The target, a winged helix-turn-helix domain-containing protein from Thermoactinomyces, was represented by this sequence: MNNKNKCVIIGKYKPTGKKAGAESGIPMVSNTNFKIAVGNNCFLDLNFETLIRDNMVISLSRTQFRLLYYLVQHLGKPVKSEELIAYAWGEFSTSKLCDLYVYINRLRQRIGDDTAKPKFLLTIRNIGYILYPISD

The starting design was an 82-residue minibinder: NNEESLEELKKRRRENDRADEMLAEFLKKLKAAKSLEEQLEIVNRTEKEMEEEFKDSPKILREVRVVLKDMRKAVKEEMKKQ

The two are predicted to dock like this:
């Protein structure tokens, strides 16, 4: 796994031919009164933009919430790094691969995952990330 | 029990957003650095800044230190590839 090196060595990544600016068609949810199940006794609160895990409220930054929300919408399915970056920061840029690596590390800590041996938020080499249902 | 007041939730959100701002600036500086030695200096300087900013927010400080430790390790590994 060489994702750490993307923060130190920048500029060698070439996108697979996609350009930022076209939305994927995932609508913004305007009604934020709902909670979305992420796993057993684990919910994403759209109104307060928090994670609720075992009745504990876990605060998130705006970017942490956006990344987690997108991963939850694709729960159990691989998500490309380019899609995560475009959703979280508005457009894809190769320079944001480093930022994404950092934010995934922070998300792992917030959801109670082990950053060295994660169980829920996994790296899929050369593709991106996958979030599995969060459980005990 | 998860009965935090609305004011506490807003405060924690602001602290998390502030940490995001400082990490974004850190990463911007890291990307603009001209050498691995400069990158190491930026990591070390950022840690001191975060310690001061979040001295009353130990959970955030612990989280950021994990990130900075990983970055320091990555920079040092690149330095070994002379």

The site combined a loop, target Ser59 to Ser61, with a helix carrying hydrophobic Val102 and positively charged Arg106 and Arg110. The binder's first helix ran from target Phe48 to Asp99, and its third helix also met the arginines. All structures and effects came from computing and comparing models of the interface, not from measurement.

The binder with asparagine 16 to glutamate, aspartate 17 to asparagine and glutamate 63 to isoleucine was predicted to fall far short of the starting design. Binder Glu16 paired with target Arg110 but gave up the hydrogen bond to Ser59, and binder Asn17 lost the backbone of target Arg62. Uncharged isoleucine could not replace the salt bridges from position 63 to both target arginines. The pose shifted, and the starting sequence remained the working design.

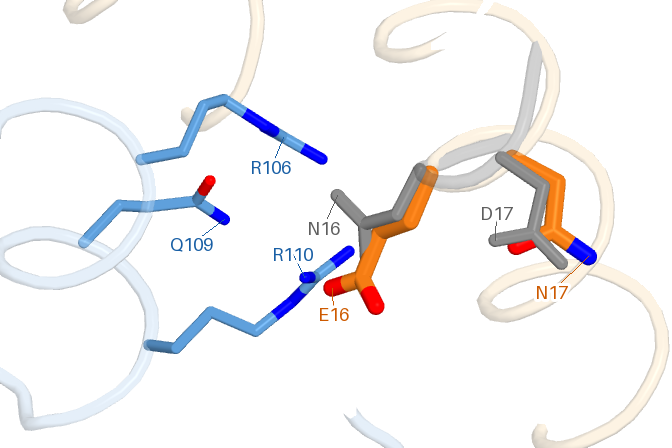
Asparagine 16 to glutamate and aspartate 17 to asparagine, with old side chains gray, new ones orange, and target Arg106, Gln109 and Arg110 blue. Throughout, dashed lines are the polar contacts of just the one model drawn; only those that persist from model to model count as bonds in the text.

Arginine 13 to tyrosine, aspartate 70 to serine and glutamate 78 to tyrosine gave a complex expected to be far looser. Binder Ser70 gained a hydrogen bond to target Tyr101, but the tyrosines offered only packing where there had been a salt bridge to target Glu49 and a hydrogen bond to target Asn5. Those polar losses may have outweighed the gain.

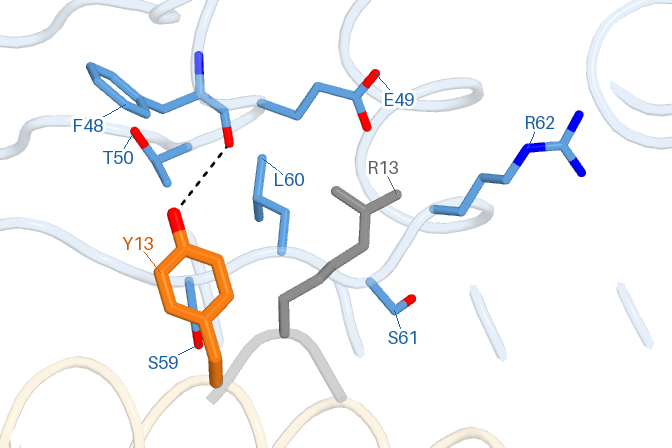
Arginine 13 to tyrosine, with target Glu49, Thr50 and Ser59.

For asparagine 2 to histidine, arginine 12 to glutamate, leucine 27 to phenylalanine and glutamate 63 to lysine, predicted binding was greatly weakened. No reliable pose emerged. Lysine would bring positive charge to where binder Glu63 had paired with target Arg106 and Arg110, a plausible source of repulsion, though no mutation was isolated.

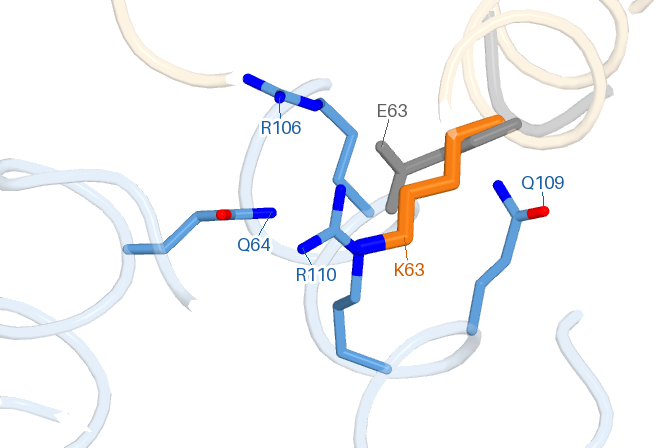
Glutamate 63 to lysine, laid onto the earlier pose with target Arg106 and Arg110.

Lysine 31 to leucine, glutamate 63 to serine and aspartate 70 to threonine were a large loss for modelled binding. The variant could not be placed with confidence. Its neutral side chains could not reproduce the salt bridges from binder Lys31 to target Asp99 or from binder Glu63 to the target arginines, which may have loosened both helices.

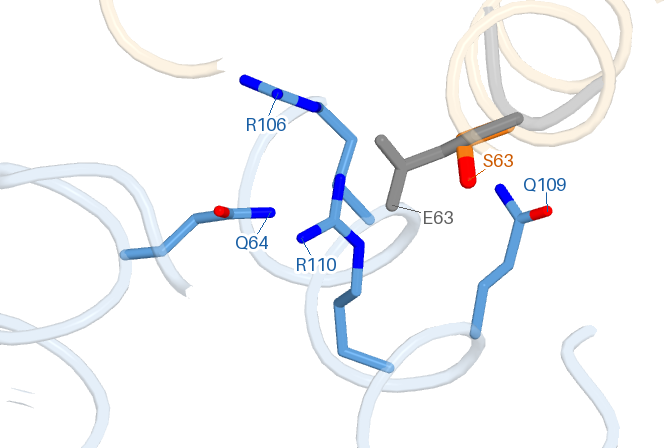
Glutamate 63 to serine, laid onto the earlier pose with target Arg106 and Arg110.

The binder with asparagine 16 to aspartate, leucine 27 to phenylalanine, lysine 59 to glutamine and methionine 71 to glutamine was predicted to outbind the working design. Aspartate has nearly the shape of asparagine, and binder Asp16 kept the hydrogen bond to target Ser59 while its charge made a salt bridge with target Arg110. Binder Phe27 lay against target Asp99 and Val102, as leucine had. Binder Gln59 removed a positive charge near the target arginines, and binder Gln71 retained target Cys7 but lost Tyr101. In the shifted pose, binder Asp20 also hydrogen-bonded to target Thr63. Better charge matching was a likely contributor, and all four mutations were carried forward.

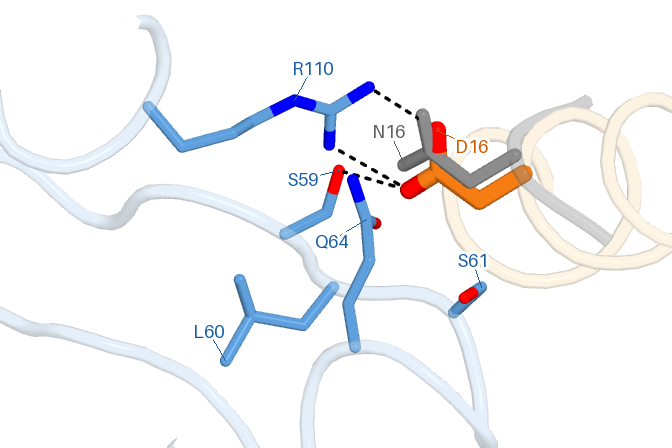
Asparagine 16 to aspartate, with target Ser59, Leu60, Ser61 and Arg110.

Glutamate 4 to isoleucine, serine 57 to alanine and lysine 80 to alanine left predicted affinity about the same. Binder Ile4 made a new contact with target Val57, apparently too peripheral to matter, while the other two positions stayed off the interface. The mutations were not kept.

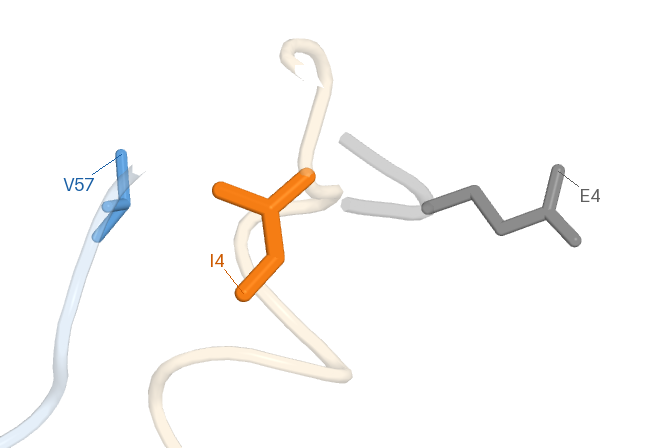
Glutamate 4 to isoleucine, with target Val57.

For aspartate 20 to serine, leucine 23 to valine, glutamine 39 to arginine and isoleucine 60 to phenylalanine, computed binding was much weakened, and the pose was uncertain. Binder Asp20 had hydrogen-bonded to target Ser61, Thr63 and Tyr103 and paired with Arg106, against which binder Leu23 had rested. A short, neutral serine probably could not sustain that network.

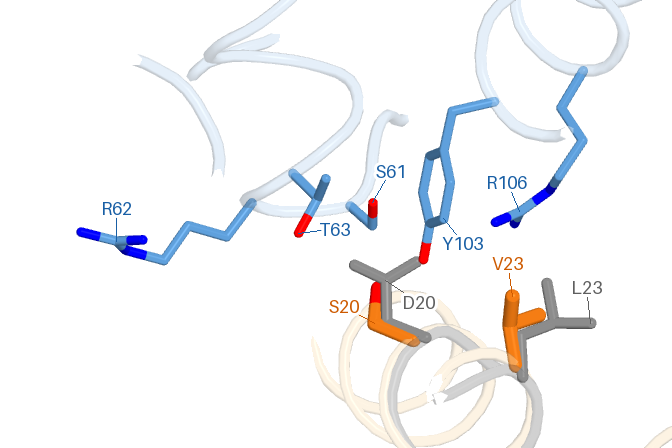
Aspartate 20 to serine and leucine 23 to valine, laid onto the earlier pose with target Ser61, Thr63, Tyr103 and Arg106.

Asparagine 2 to leucine, glutamate 8 to glutamine and leucine 68 to methionine were a gain for predicted binding. None of these positions touched the target steadily, before or after, so their own contacts did not explain it. Elsewhere, binder Phe27, Val66 and Glu78 gained packing against target Cys7, Gln109 and Val8, respectively, suggesting an indirect effect. This variant became the working design.

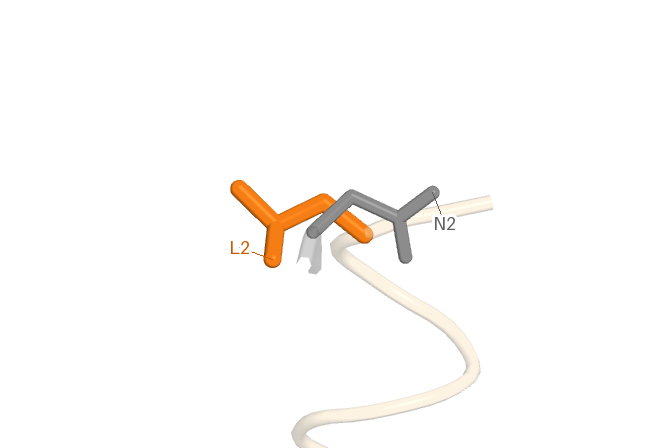
Asparagine 2 to leucine, with no target residue close enough to draw.

The binder with phenylalanine 27 to tyrosine, isoleucine 60 to valine, arginine 62 to glutamine and valine 67 to isoleucine was predicted to underperform the working design by far. The three mutations in the third helix changed their contacts little. Binder Tyr27, however, lost the packing against target Cys7, Asp99 and Val102, and binder Asp20 lost its bonds to target Thr63. The added hydroxyl may have fitted poorly on this partly hydrophobic patch.

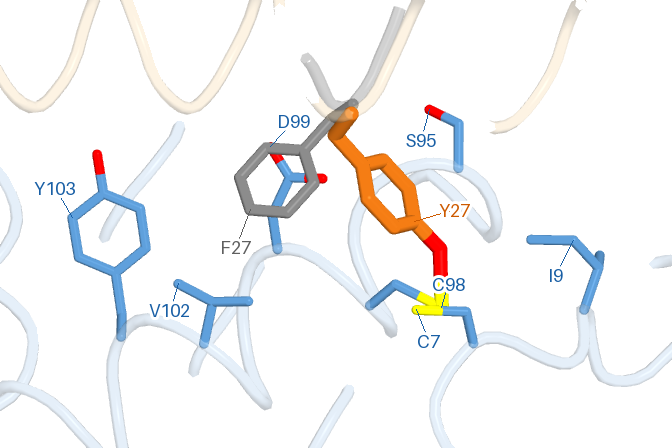
Phenylalanine 27 to tyrosine, with target Cys7, Ile9, Asp99 and Val102.

Aspartate 16 to threonine, leucine 23 to methionine and glutamine 59 to glutamate pointed to a far looser predicted complex, with no dependable pose. Threonine lacked the charge that had paired with target Arg110. A new acid at binder position 59, previously in contact with that arginine, seemed unable to compensate.

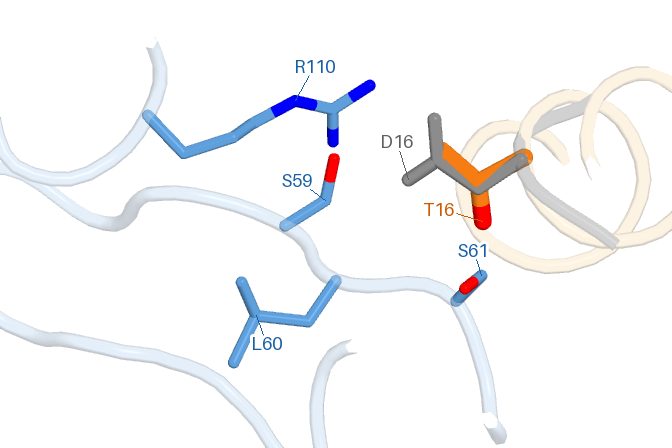
Aspartate 16 to threonine, laid onto the earlier pose with target Ser59 and Arg110.

For arginine 12 to asparagine, phenylalanine 26 to tyrosine and lysine 80 to alanine, predicted binding improved. Binder Asn12 lost arginine's hydrogen bond to the backbone of target Val57 and only grazed Ser59, while the other two positions made no lasting contact. Binder Asp70 gained a hydrogen bond and packing with target Tyr101, but binder Gln71 left target Cys7. These mixed changes offered no clear explanation, though shedding two positive charges may have suited an arginine-rich site. All three mutations entered the working design.

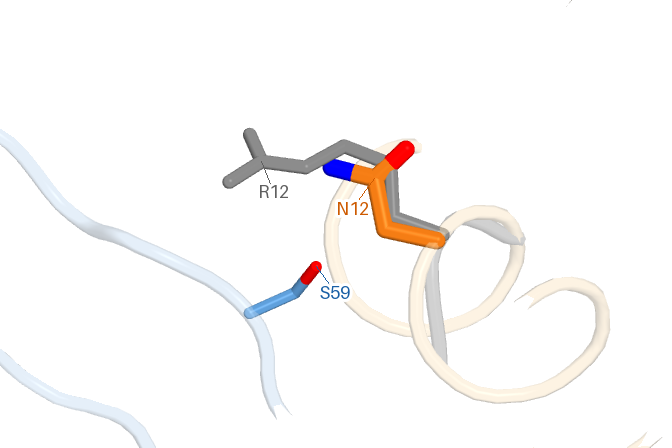
Arginine 12 to asparagine, with target Ser59.

Alanine 24 to glycine, phenylalanine 27 to leucine and glutamate 63 to aspartate were a loss for computed binding. Binder Leu27 touched target Cys98 and Asp99 but no longer Val102 or Tyr103. Binder Asp63 preserved both salt bridges while losing target Gln109, and glycine may have made the first helix less stable. The retained charge might explain why the decline was milder than in earlier variants altered at position 63.

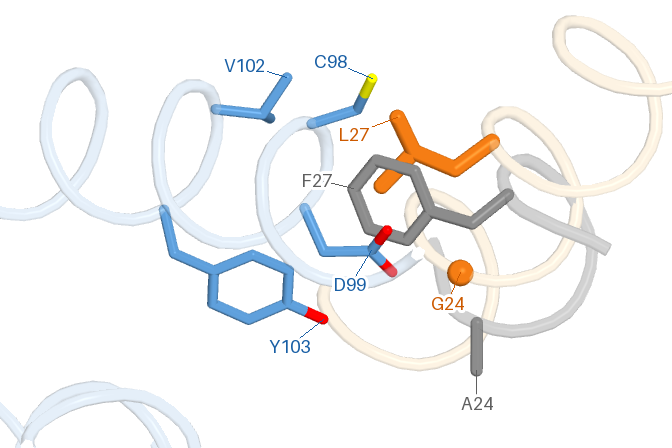
Phenylalanine 27 to leucine and alanine 24 to glycine, with target Cys98, Asp99, Val102 and Tyr103.

The binder with leucine 9 to valine, leucine 23 to methionine and phenylalanine 27 to asparagine was expected to bind far less well than the working design. The shorter binder Val9 scarcely reached target Phe48 and Thr50, and binder Met23 only brushed target Arg106. Binder Asn27 hydrogen-bonded to target Asp99 but abandoned Val102 and Tyr103. One new polar bond apparently could not repay packing lost along the helix.

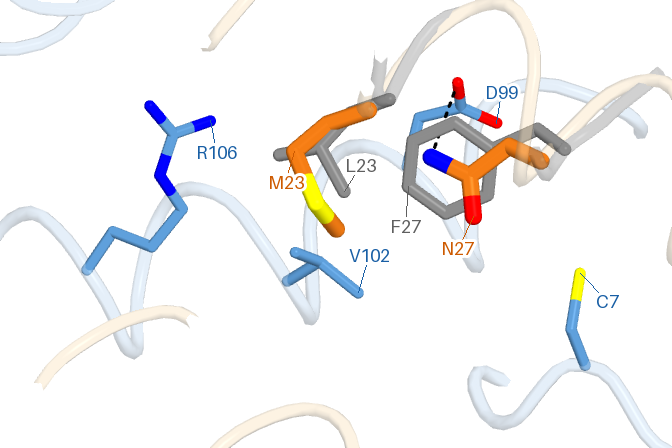
Phenylalanine 27 to asparagine and leucine 23 to methionine, with target Asp99, Val102 and Arg106.

Leucine 2 to phenylalanine, aspartate 17 to glycine, aspartate 20 to glutamate and isoleucine 60 to alanine made the modelled association far looser and left its geometry unresolved. Glycine removed the side chain that had engaged the backbone of target Arg62. Binder Glu20 retained its charge, but an extra methylene may have carried the carboxylate out of its hydrogen-bond network.

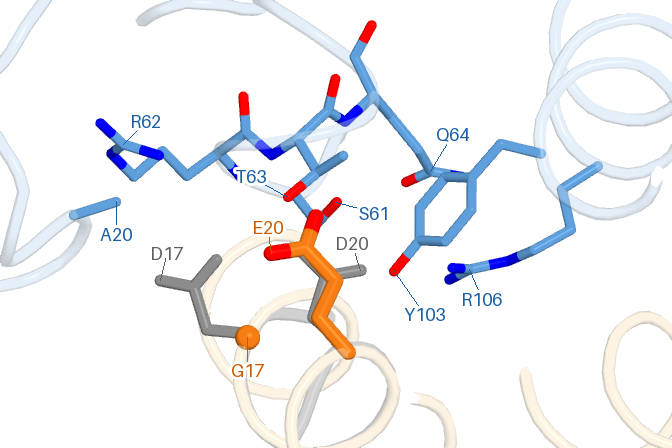
Aspartate 20 to glutamate and aspartate 17 to glycine, laid onto the earlier pose with target Arg62, Thr63, Tyr103 and Arg106.

For arginine 13 to leucine, aspartate 17 to asparagine and lysine 31 to phenylalanine, predicted binding weakened sharply. Binder Asn17 kept the hydrogen bond to the backbone of target Arg62. The two hydrophobic replacements rested on target Ser59 and Ser95 but forfeited the salt bridges to target Glu49 and Asp99, which had probably steadied the first helix at widely separated points.

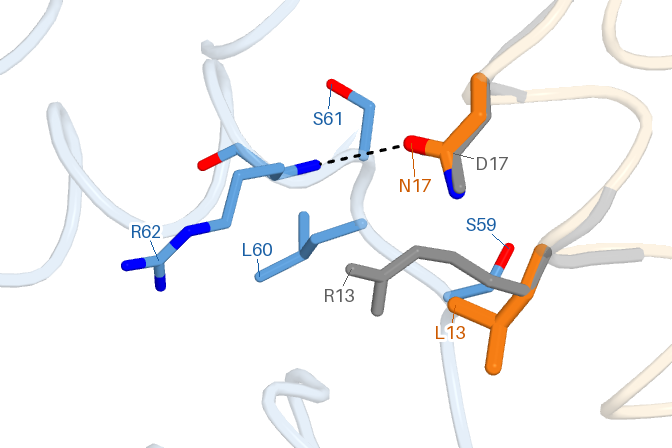
Arginine 13 to leucine and aspartate 17 to asparagine, with target Ser59 to Arg62.

Leucine 6 to isoleucine, aspartate 17 to phenylalanine and glutamine 71 to isoleucine were a heavy loss for predicted binding. Binder Ile6 lost target Phe48, binder Phe17 could not hydrogen-bond to target Arg62, and position 71 exchanged target Val102 for Cys7. Binder Leu9 and Arg13 also lost their holds on target Phe48 and Glu49, suggesting that this end of the helix sat less well.

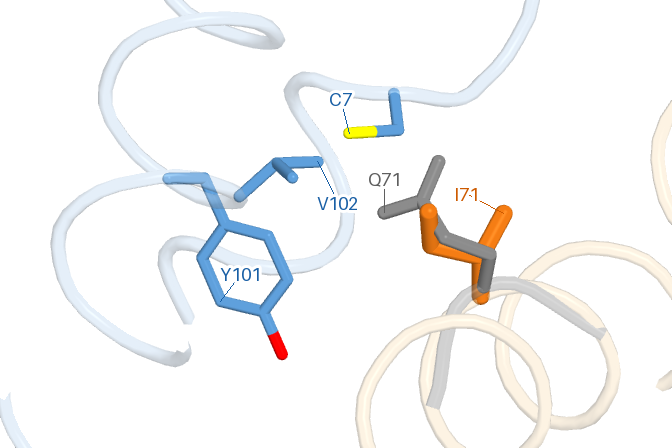
Glutamine 71 to isoleucine, with target Cys7, Tyr101 and Val102.

The binder with arginine 13 to threonine, aspartate 16 to glutamate, arginine 62 to methionine and glutamate 63 to glutamine was predicted to trail far behind the working design. It had no trustworthy pose. Neutral residues at positions 13 and 63 could not form the former salt bridges, and the longer binder Glu16 may have fitted poorly against the target loop.

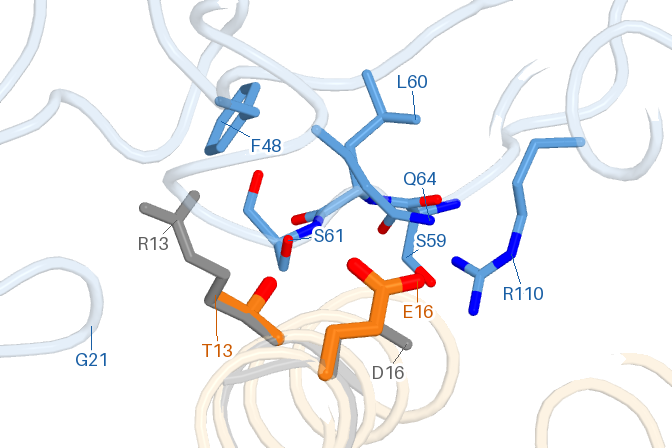
Aspartate 16 to glutamate and arginine 13 to threonine, laid onto the earlier pose with target Ser59, Ser61 and Arg110.

Aspartate 16 to methionine, leucine 23 to aspartate, phenylalanine 27 to histidine and aspartate 70 to isoleucine yielded a complex computed to be far looser, without a settled pose. Hydrophobic side chains replaced the polar partners of target Ser59, Arg110 and Tyr101, while polar ones replaced the packing against target Arg106 and Val102. That reversal probably mismatched the surface in several places.

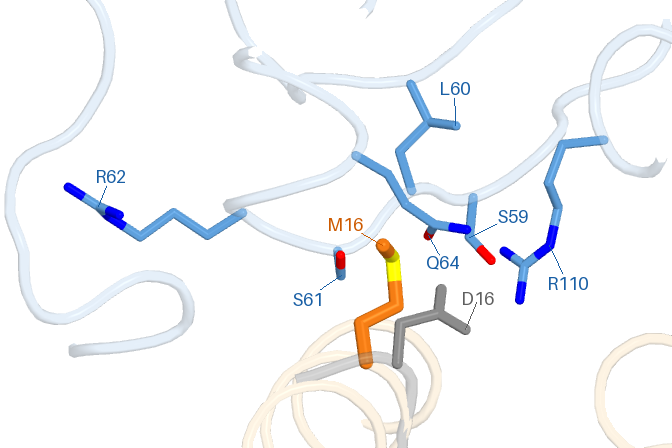
Aspartate 16 to methionine, laid onto the earlier pose with target Ser59, Ser61 and Arg110.

The best design was the variant that added Asn12, Tyr26 and Ala80 to the binder's previously retained Leu2, Gln8, Asp16, Phe27, Gln59, Met68 and Gln71. Its interface was modelled with confidence, and it was predicted to bind far better than the starting design: NLEESLEQLKKNRREDDRADEMLAEYFKKLKAAKSLEEQLEIVNRTEKEMEEEFKDSPQILREVRVVMKDQRKAVKEEMAKQ

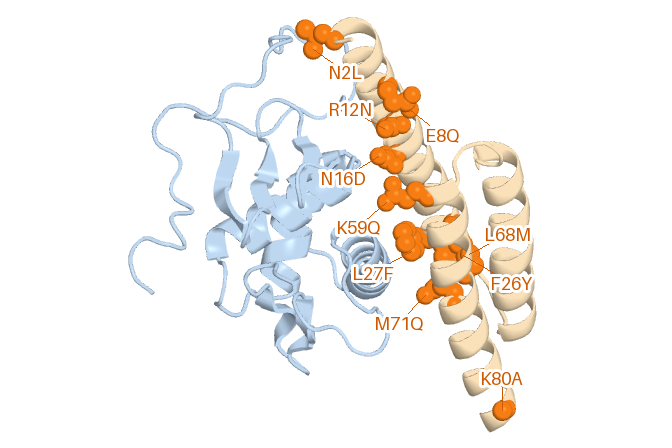
The final complex, with the target pale blue, the binder pale orange and side chains that differ from the start as orange spheres.

The predictions favored an acidic center on the binder: Asp16 between the target loop and Arg110, Asp17 at the backbone of target Arg62, Asp20 among target Ser61, Thr63, Tyr103 and Arg106, and the longer Glu63 spanning target Arg106, Gln109 and Arg110. On either side, they favored positive binder Arg13 and Lys31 opposite target Glu49 and Asp99. Hydrophobic support came from binder Leu6 and Leu9 on target Phe48, binder Leu23 on target Arg106, and binder Phe27 and Val67 on target Val102. Because mutations came in groups, each preference remained an inference. Taken together, the predictions argued against neutralizing the salt bridges, changing the length of the central acids, or making position 27 smaller or more polar.